Engineer: The target is U6 snRNA-associated Sm-like protein LSm5, with this sequence: MAANATTNPSQLLPLELVDKCIGSRIHIVMKSDKEIVGTLLGFDDFVNILLKGGGVSEITPEGRRITKLDQILLNGNNITMLVPGGEGPEV

The starting nanobody is: EVQLVESGGGLVQPGGSLTLSCAASGSTSGIGWMAWYRQAPGKKRELVAGIWSRGKANYMDSVKGRFTISRDNAKNSVYLQMNSLRAEDTAVYYCAALDLTSDYLYVGEEYWGQGTLVTVSS

Predicted starting complex, target first:
């Protein structure tokens, strides 16, 4: 298992791609394997990420759980993958 | 507890420019992010641009290079400079502010202005 990457997340993330997603749905996979979907409102130089109108999806022993949240502030240090265009877990 | 007042909307020709202003008053110390949204007739409200208290700005792709958001923390104000305006920019523009407390999965109170109309027409 790779050591925790301590490099600046802004150097590892393709911030040019993230910037193109402002105002659009985006799908985020966290190091904890939680998945977050929402509208990307912004990010800063420390890769704090602000989402709106989204939800958190996680896999539990009882199945998939979805929690809806009006606004979500994330720390980029905990992100494994960003997927632009977010297909969303439902209609 | 926080009040936002927009100004600067009006009628402008295509290719023209306009500056929107939003002044925040009240308990503003926790406001970490401010933004402009817009809502055109028959459409959902959409983010246009946002700005963090430390000055980093983010823009939706369709306005990049034409719009500039800026913030004056001493005046608790945010501005949107709109250049090269197009008919599709016609909308009611709303100022918004978020109380960014230290809770990372929960953002505090969201505040909205009353809106200011921008019409881009010949």
């Amino acid at each position: 298992m790779a050591a925790n990457a301590t490099t600046n997340p802004s150097q590892l993330l393709p911030l040019e791609l993230v910037d193109k997603c402002i105002g659009s749905r985006i799908h985020i996979v966290m190091k904890s394997d939680k998945e977050i979907v929402g509208t990307l409102l912004g990010f800063d130089d420390f890769v704090n990420i602000l989402l709106k109108g989204g939800g958190v999806s996680e896999i539990t022993p009882e199945g998939r759980r979805i929690t809806k949240l009006d606004q979500i502030l994330l720390n980029g240090n905990n992100i494994t993958m960003l997927v632009p265009g977010g297909e969303g877990p439902e209609v | 507890e926080v009040q936002l007042v927009e100004s600067g909307g009006g009628l402008v020709q295509p290719g023209g420019s306009l500056t929107l202003s939003c002044a925040a008053s009240g308990s503003t110390s926790g406001i970490g992010w401010m933004a402009w949204y817009r809502q055109a007739p028959g459409k959902k409200r959409e983010l246009v641009a946002g700005i963090w208290s430390r000055g980093k700005a983010n823009y939706m792709d369709s306005v990049k290079g034409r719009f500039t958001i800026s913030r004056d923390n001493a005046k608790n104000s945010v501005y949107l400079q709109m250049n090269s305006l197009r008919a599709e920019d016609t909308a009611v523009y709303y100022c918004a502010a978020l109380d960014l407390t230290s809770d990372y999965l929960y953002v505090g109170e969201e505040y909205w202005g009353q809106g200011t109309l921008v019409t881009v027409s010949s």

Analyst: Every structure here, and every gain, loss or tie, is computed rather than measured.

Engineer: Numbering each chain sequentially, what does Y59E+Y106W+E110L do to the binder?

Analyst: It is expected to reduce affinity sharply, and no reliable pose emerges. Binder Glu110 loses the carboxylate that forms a salt bridge with target Lys52 and a hydrogen bond with target Gln71. That is a plausible cause, since both replaced tyrosines only graze the target, but the mutations are not separated.

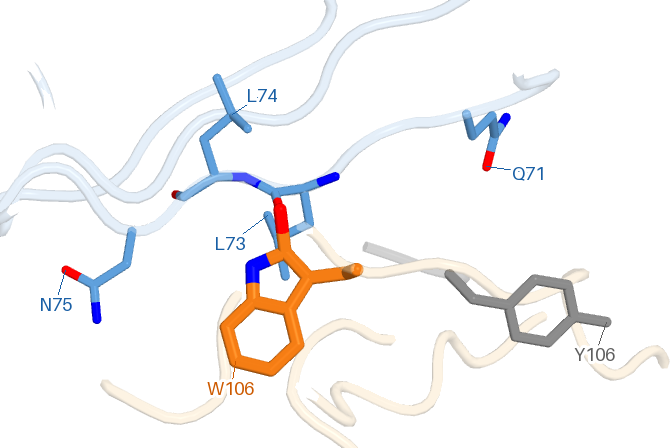
Y106W beside target Gln71 and Leu73, with the old side chain gray, the new one orange and target residues blue. Here and below, any dashes link polar atoms that lie close in one sampled model; the text goes by what most predictions agree on, which may be fewer bonds.

Engineer: What about S102G+Y104G+V107A?

Analyst: The prediction is about level, so the starting design remains the incumbent. Binder position 104 loses its backbone hydrogen bond to target Leu73, and Ala107 only brushes target Gln71, where valine rests against Gln71 and Ile72. Position 102 makes no lasting contact either way. These CDR3 side chains appear dispensable.

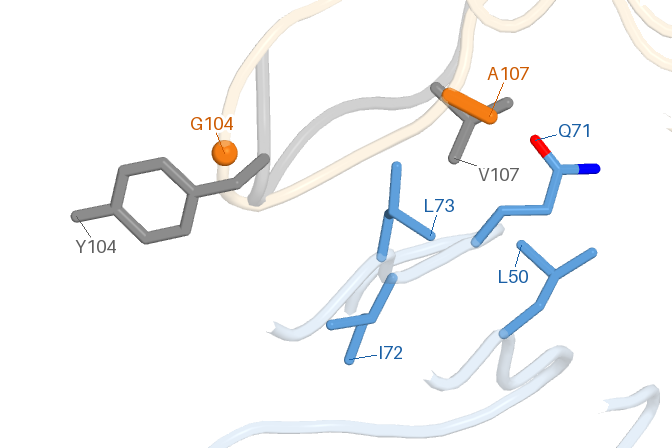
V107A and Y104G with target Gln71, Ile72 and Leu73.

Engineer: And W52F+Y104G+L105Y?

Analyst: It comes out far behind in the prediction. Binder Trp52 originally covers target Gly42, Phe43, Asp44, Leu50 and Leu73, while Leu105 skims the strand around target Leu73. With no dependable pose for the variant, the contacts cannot assign blame.

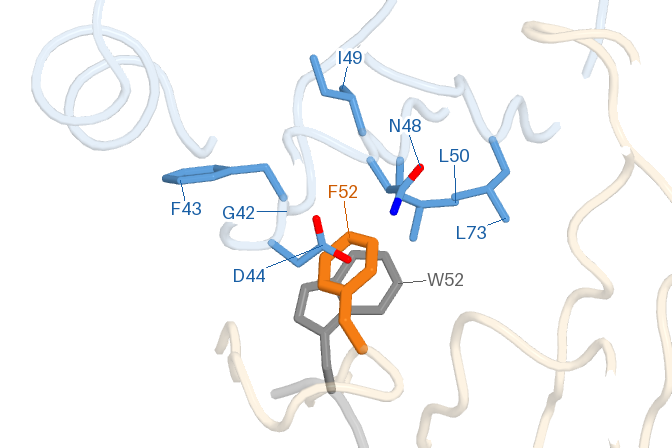
W52F among target Gly42, Phe43, Asp44 and Leu50.

Engineer: How does Y104G+L105Q fare?

Analyst: It is more likely to bind, by the model, and becomes the incumbent. Both new residues touch target Leu73 only lightly, and the backbone hydrogen bond from binder position 104 disappears. The contacts do not explain the gain.

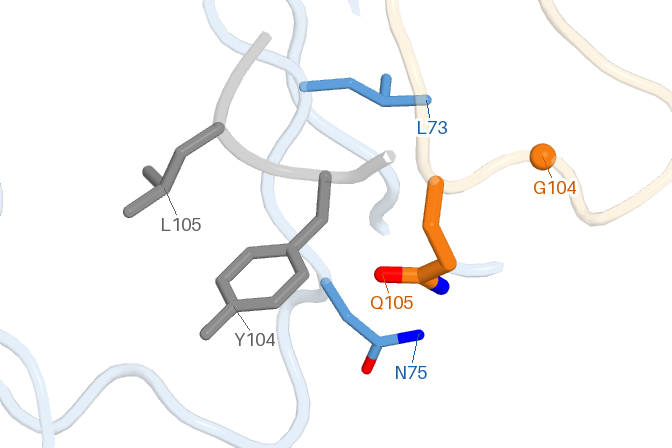
L105Q and Y104G near target Leu73 and Asn75, with the old binder laid onto the new pose.

Engineer: From there, what does Y59I+V107Y+E110D do?

Analyst: Predicted affinity falls steeply, with no trustworthy pose. Binder Val107 sits against target Gln71 and Leu73, where tyrosine may be too bulky. Aspartate keeps the charge of binder Glu110 but may be too short to reach target Lys52. Neither effect is isolated.

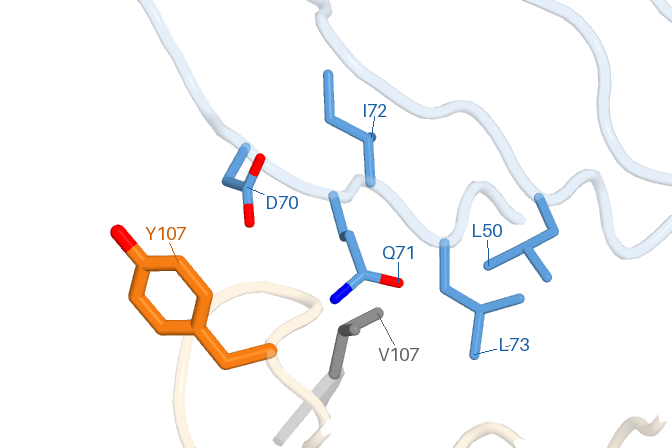
V107Y beside target Gln71, Ile72 and Leu73.

Engineer: The next round is W52F+L98I+Q105L. What happens?

Analyst: This set is expected to enhance affinity and is carried forward. The binder's restored Leu105 meets target Ile72 and forms a backbone hydrogen bond with target Leu73, while binder Val107 gains one with target Gln71. Phe52 keeps target Gly42, Phe43 and Asp44 but gives up tryptophan's hydrogen bond and leucine contacts. Ile98 sits more loosely, and Glu110 loses its bond to target Gln71. Better backbone pairing along the target strand may outweigh those losses.

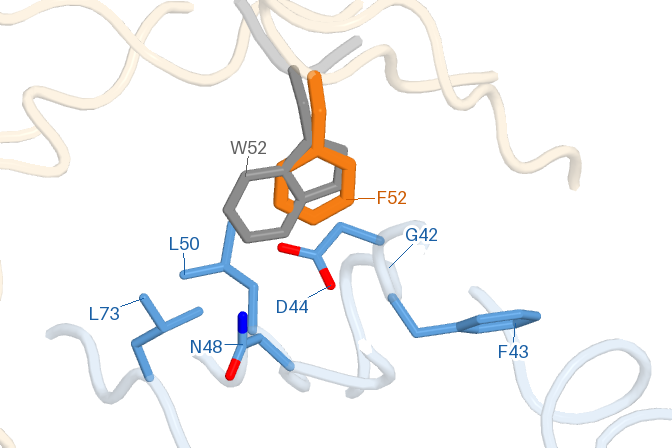
W52F with target Gly42, Phe43, Asp44 and Leu73.

Engineer: What follows from F52Y+K56I+L105E?

Analyst: By the model, binding is much less likely. Binder Tyr52 adds hydrogen bonds to the target backbone, and Ile56 lies against target Asp44 and Asp45. However, Glu105 lets go of the target, and the backbone bonds from binder positions 105 and 107 vanish. New polar contacts in CDR2 apparently cannot make up for a loosened CDR3.

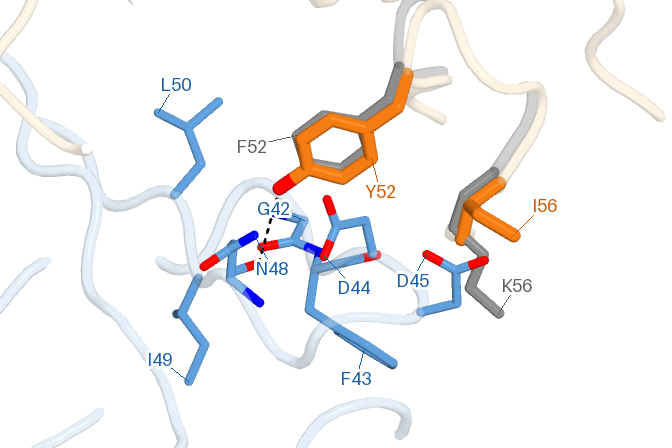
F52Y and K56I near target Gly42, Phe43, Asp44, Asp45 and Asn48.

Engineer: And R54S alone?

Analyst: It is expected to reduce affinity greatly. Binder Arg54 lies against target Phe46, and serine makes no lasting contact. Arginine's long chain and flat, charged tip suit an aromatic ring. Elsewhere, binder Lys64 and Val107 lose hydrogen bonds, although Glu110 regains one.

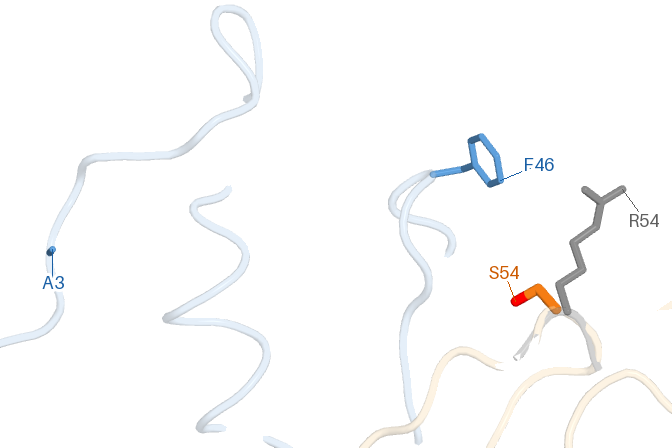
R54S with target Phe46 and Ala3.

Engineer: What does D103E change?

Analyst: Predicted affinity is essentially unchanged, and the incumbent stays. Neither acidic side chain engages the target steadily. Binder Leu105 loses contact with target Ile72 at no evident cost.

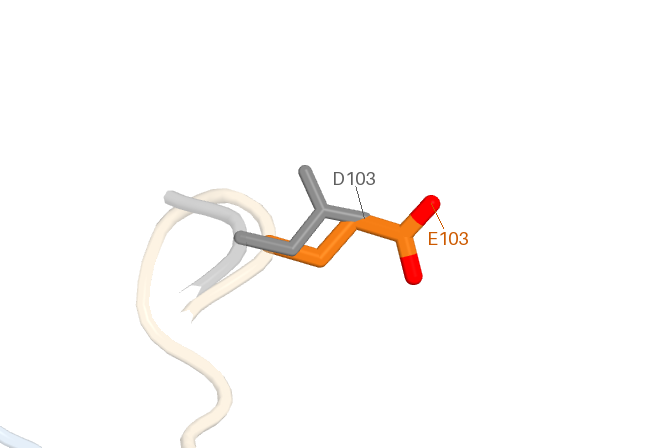
D103E, with no target residue close enough to draw.

Engineer: How about F52R?

Analyst: That lands far behind in the prediction, without a credible pose. Binder Phe52 lies over target Gly42, Phe43 and Asp44. Glycine leaves a flat patch that probably favors a ring over a flexible charged chain, even with an aspartate nearby.

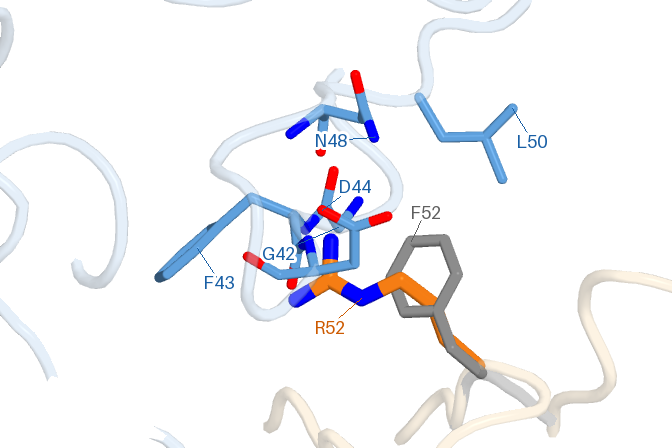
F52R laid onto the earlier pose, by target Gly42, Phe43 and Asp44.

Engineer: And F52K?

Analyst: It too is far less likely to bind, by the model, which finds no convincing placement. Lysine removes the same aromatic face, again suggesting that a positive charge near target Asp44 cannot replace it.

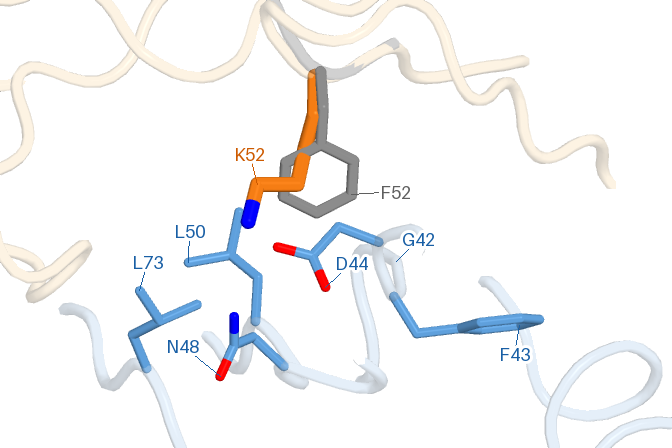
F52K laid onto the earlier pose, by target Gly42, Asp44 and Leu50.

Engineer: What comes of W33L+F52R+R54Y?

Analyst: A large loss of affinity is expected, and the pose is unresolved. The mutations replace the binder tryptophan on target Leu41 and Leu50, the ring over target Gly42 and the arginine on target Phe46. F52R is very damaging alone, so this says little about the other two.

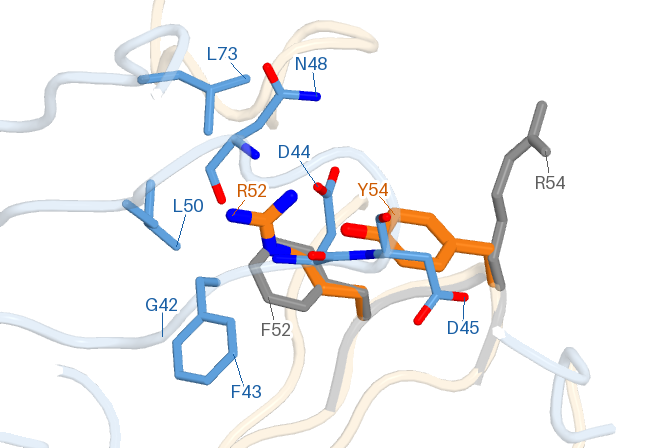
F52R and R54Y laid onto the earlier pose, near target Phe43, Asp44 and Asp45.

Engineer: Where does F52W+R54S+I98L land?

Analyst: Behind the incumbent in the prediction. Binder Trp52 recovers its wider footprint and its hydrogen bond to target Phe43, and Leu98 settles against target Leu50. Ser54 loses target Phe46, however, and Val107 loses its backbone bond. The drop is milder than with R54S alone, so the two reversions may partly compensate.

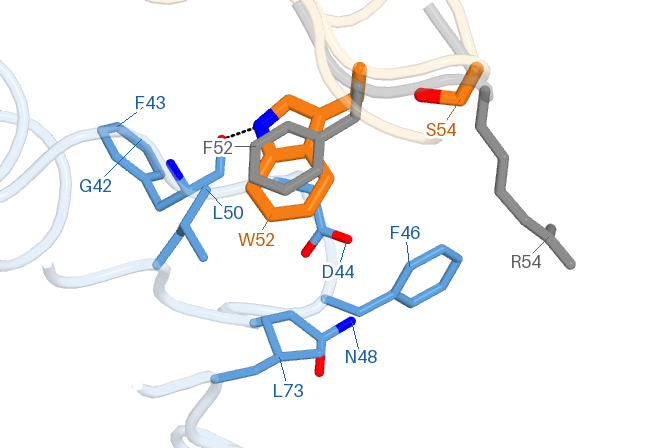
F52W and R54S with target Phe43, Phe46, Leu50 and Leu73.

Engineer: What about K56Y+Y59R+V107Y?

Analyst: The model makes binding far less likely and offers no firm pose. Binder Lys56 normally lies along target Phe43 and Asp44, where its charge suits the acid, and Val107 sits close against the target strand. Tyrosine at 107 again accompanies a large loss, which suggests crowding, but position 59 also changes both times.

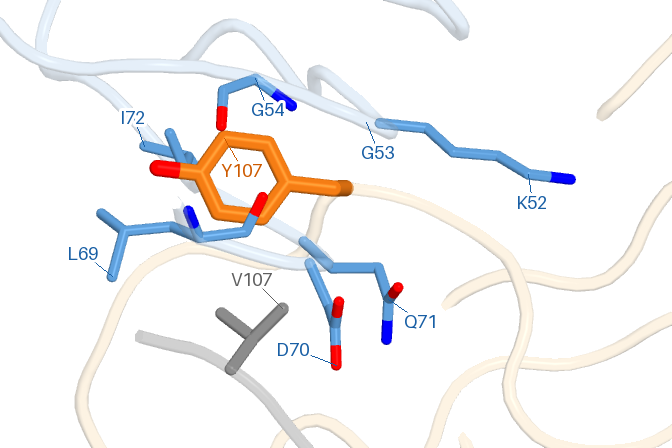
V107Y laid onto the earlier pose, near target Leu69, Gln71 and Ile72.

Engineer: How does R54V do?

Analyst: It is expected to reduce affinity. Valine loses target Phe46, as serine does, and binder Lys64 again loses its hydrogen bond to the backbone of target Asp19. Hydrophobicity without reach seems insufficient here.

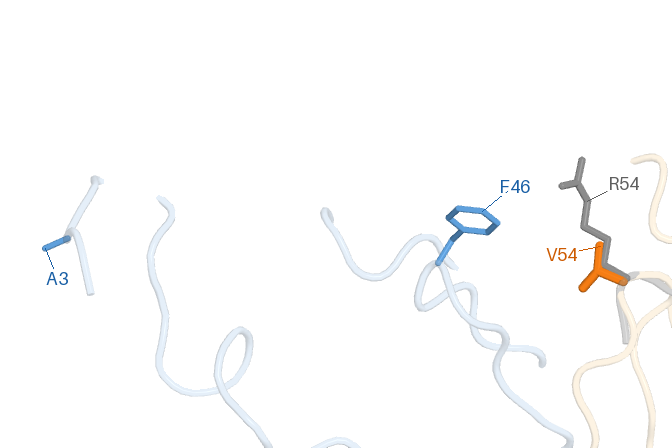
R54V with target Phe46 and Ala3.

Engineer: And S102G+D103E+V107A?

Analyst: This comes out ahead in the prediction and is the new incumbent. Binder Ala107 keeps the backbone bond to target Gln71 and now touches target Ile72 as well as Gln71 and Leu73. Binder Ile98 closes onto target Leu50 and Gln71, and Leu105 shifts from target Ile72 to Val56, though Lys64 loses a hydrogen bond. The smaller alanine may let CDR3 sit closer. Positions 102 and 103 stay off the target but could influence the loop's shape, so the credit belongs to the set.

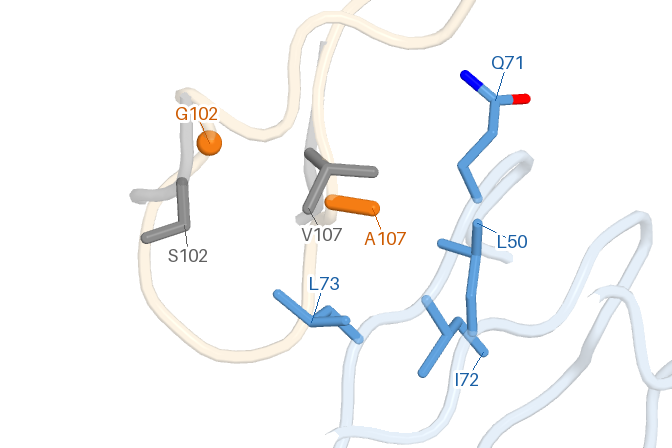
V107A and S102G with target Leu50, Gln71, Ile72 and Leu73.

Engineer: What does W33N do?

Analyst: Expected affinity drops heavily, and the binder adopts a different pose. Its Trp33 covers target Leu41 and Leu50, whereas Asn33 hydrogen-bonds to target Asn48 and touches target Leu73. A small polar side chain probably cannot anchor the binder on that leucine patch.

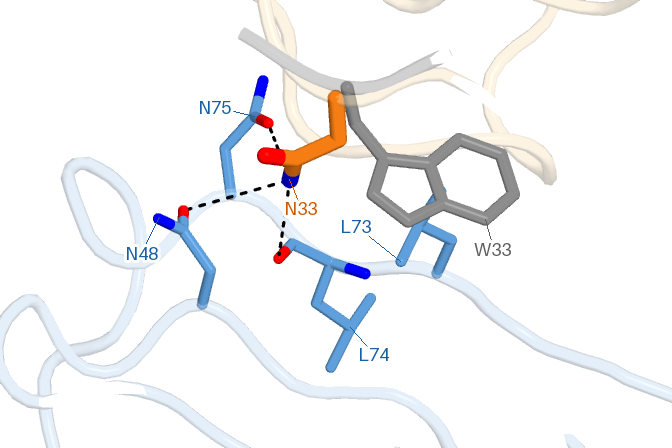
W33N near target Asn48 and Leu73, with the old binder laid onto the new pose.

Engineer: And S29F?

Analyst: It is expected to enhance affinity and is kept. Neither serine nor phenylalanine at this CDR1 position holds a contact with the target, so the interface offers no explanation.

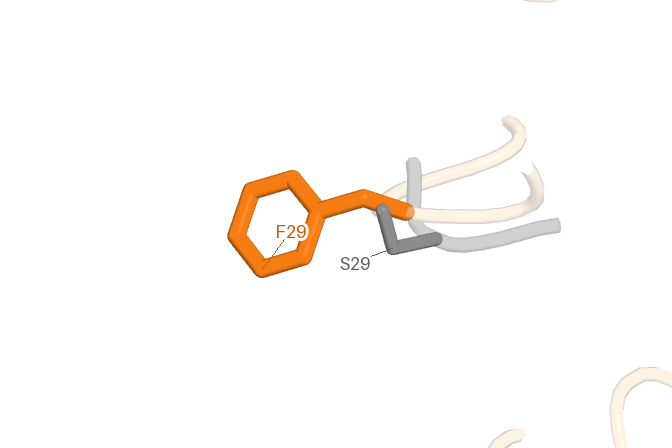
S29F, with no target residue close enough to draw.

Engineer: Which design is best overall?

Analyst: The one carrying S29F+W52F+L98I+S102G+D103E+Y104G+V107A, which is far ahead of the start in the prediction, with moderate confidence in its modelled interface: EVQLVESGGGLVQPGGSLTLSCAASGSTFGIGWMAWYRQAPGKKRELVAGIFSRGKANYMDSVKGRFTISRDNAKNSVYLQMNSLRAEDTAVYYCAAIDLTGEGLYAGEEYWGQGTLVTVSS

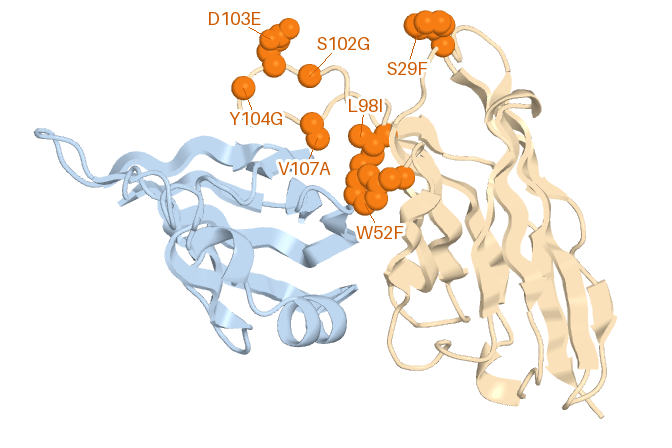
The final complex, with the target pale blue, the binder pale orange and side chains that differ from the start as orange spheres.

Engineer: What does this target want from a binder?

Analyst: The predictions favor tryptophan at binder position 33 over target Leu41 and Leu50, phenylalanine or tryptophan at 52 over target Gly42 to Asp44, and a long arginine at 54 against target Phe46. Binder Lys56 and Asn58 add contacts around target Phe43, though neither is tested alone.

In CDR3, they favor backbone pairing with target Gln71 and Leu73, with leucine at binder position 105, a small side chain at 107 and an aliphatic one at 98. Salt bridges from binder Glu110 to target Lys52 and from binder Lys64 to target Asp19 persist in the best design. On the binder, the predictions disfavor a positive charge at 52, short side chains at 54 and asparagine at 33. Less certainly, because those mutations come in groups, they also disfavor glutamate at 105, tyrosine at 107 and replacing Tyr59 or Glu110.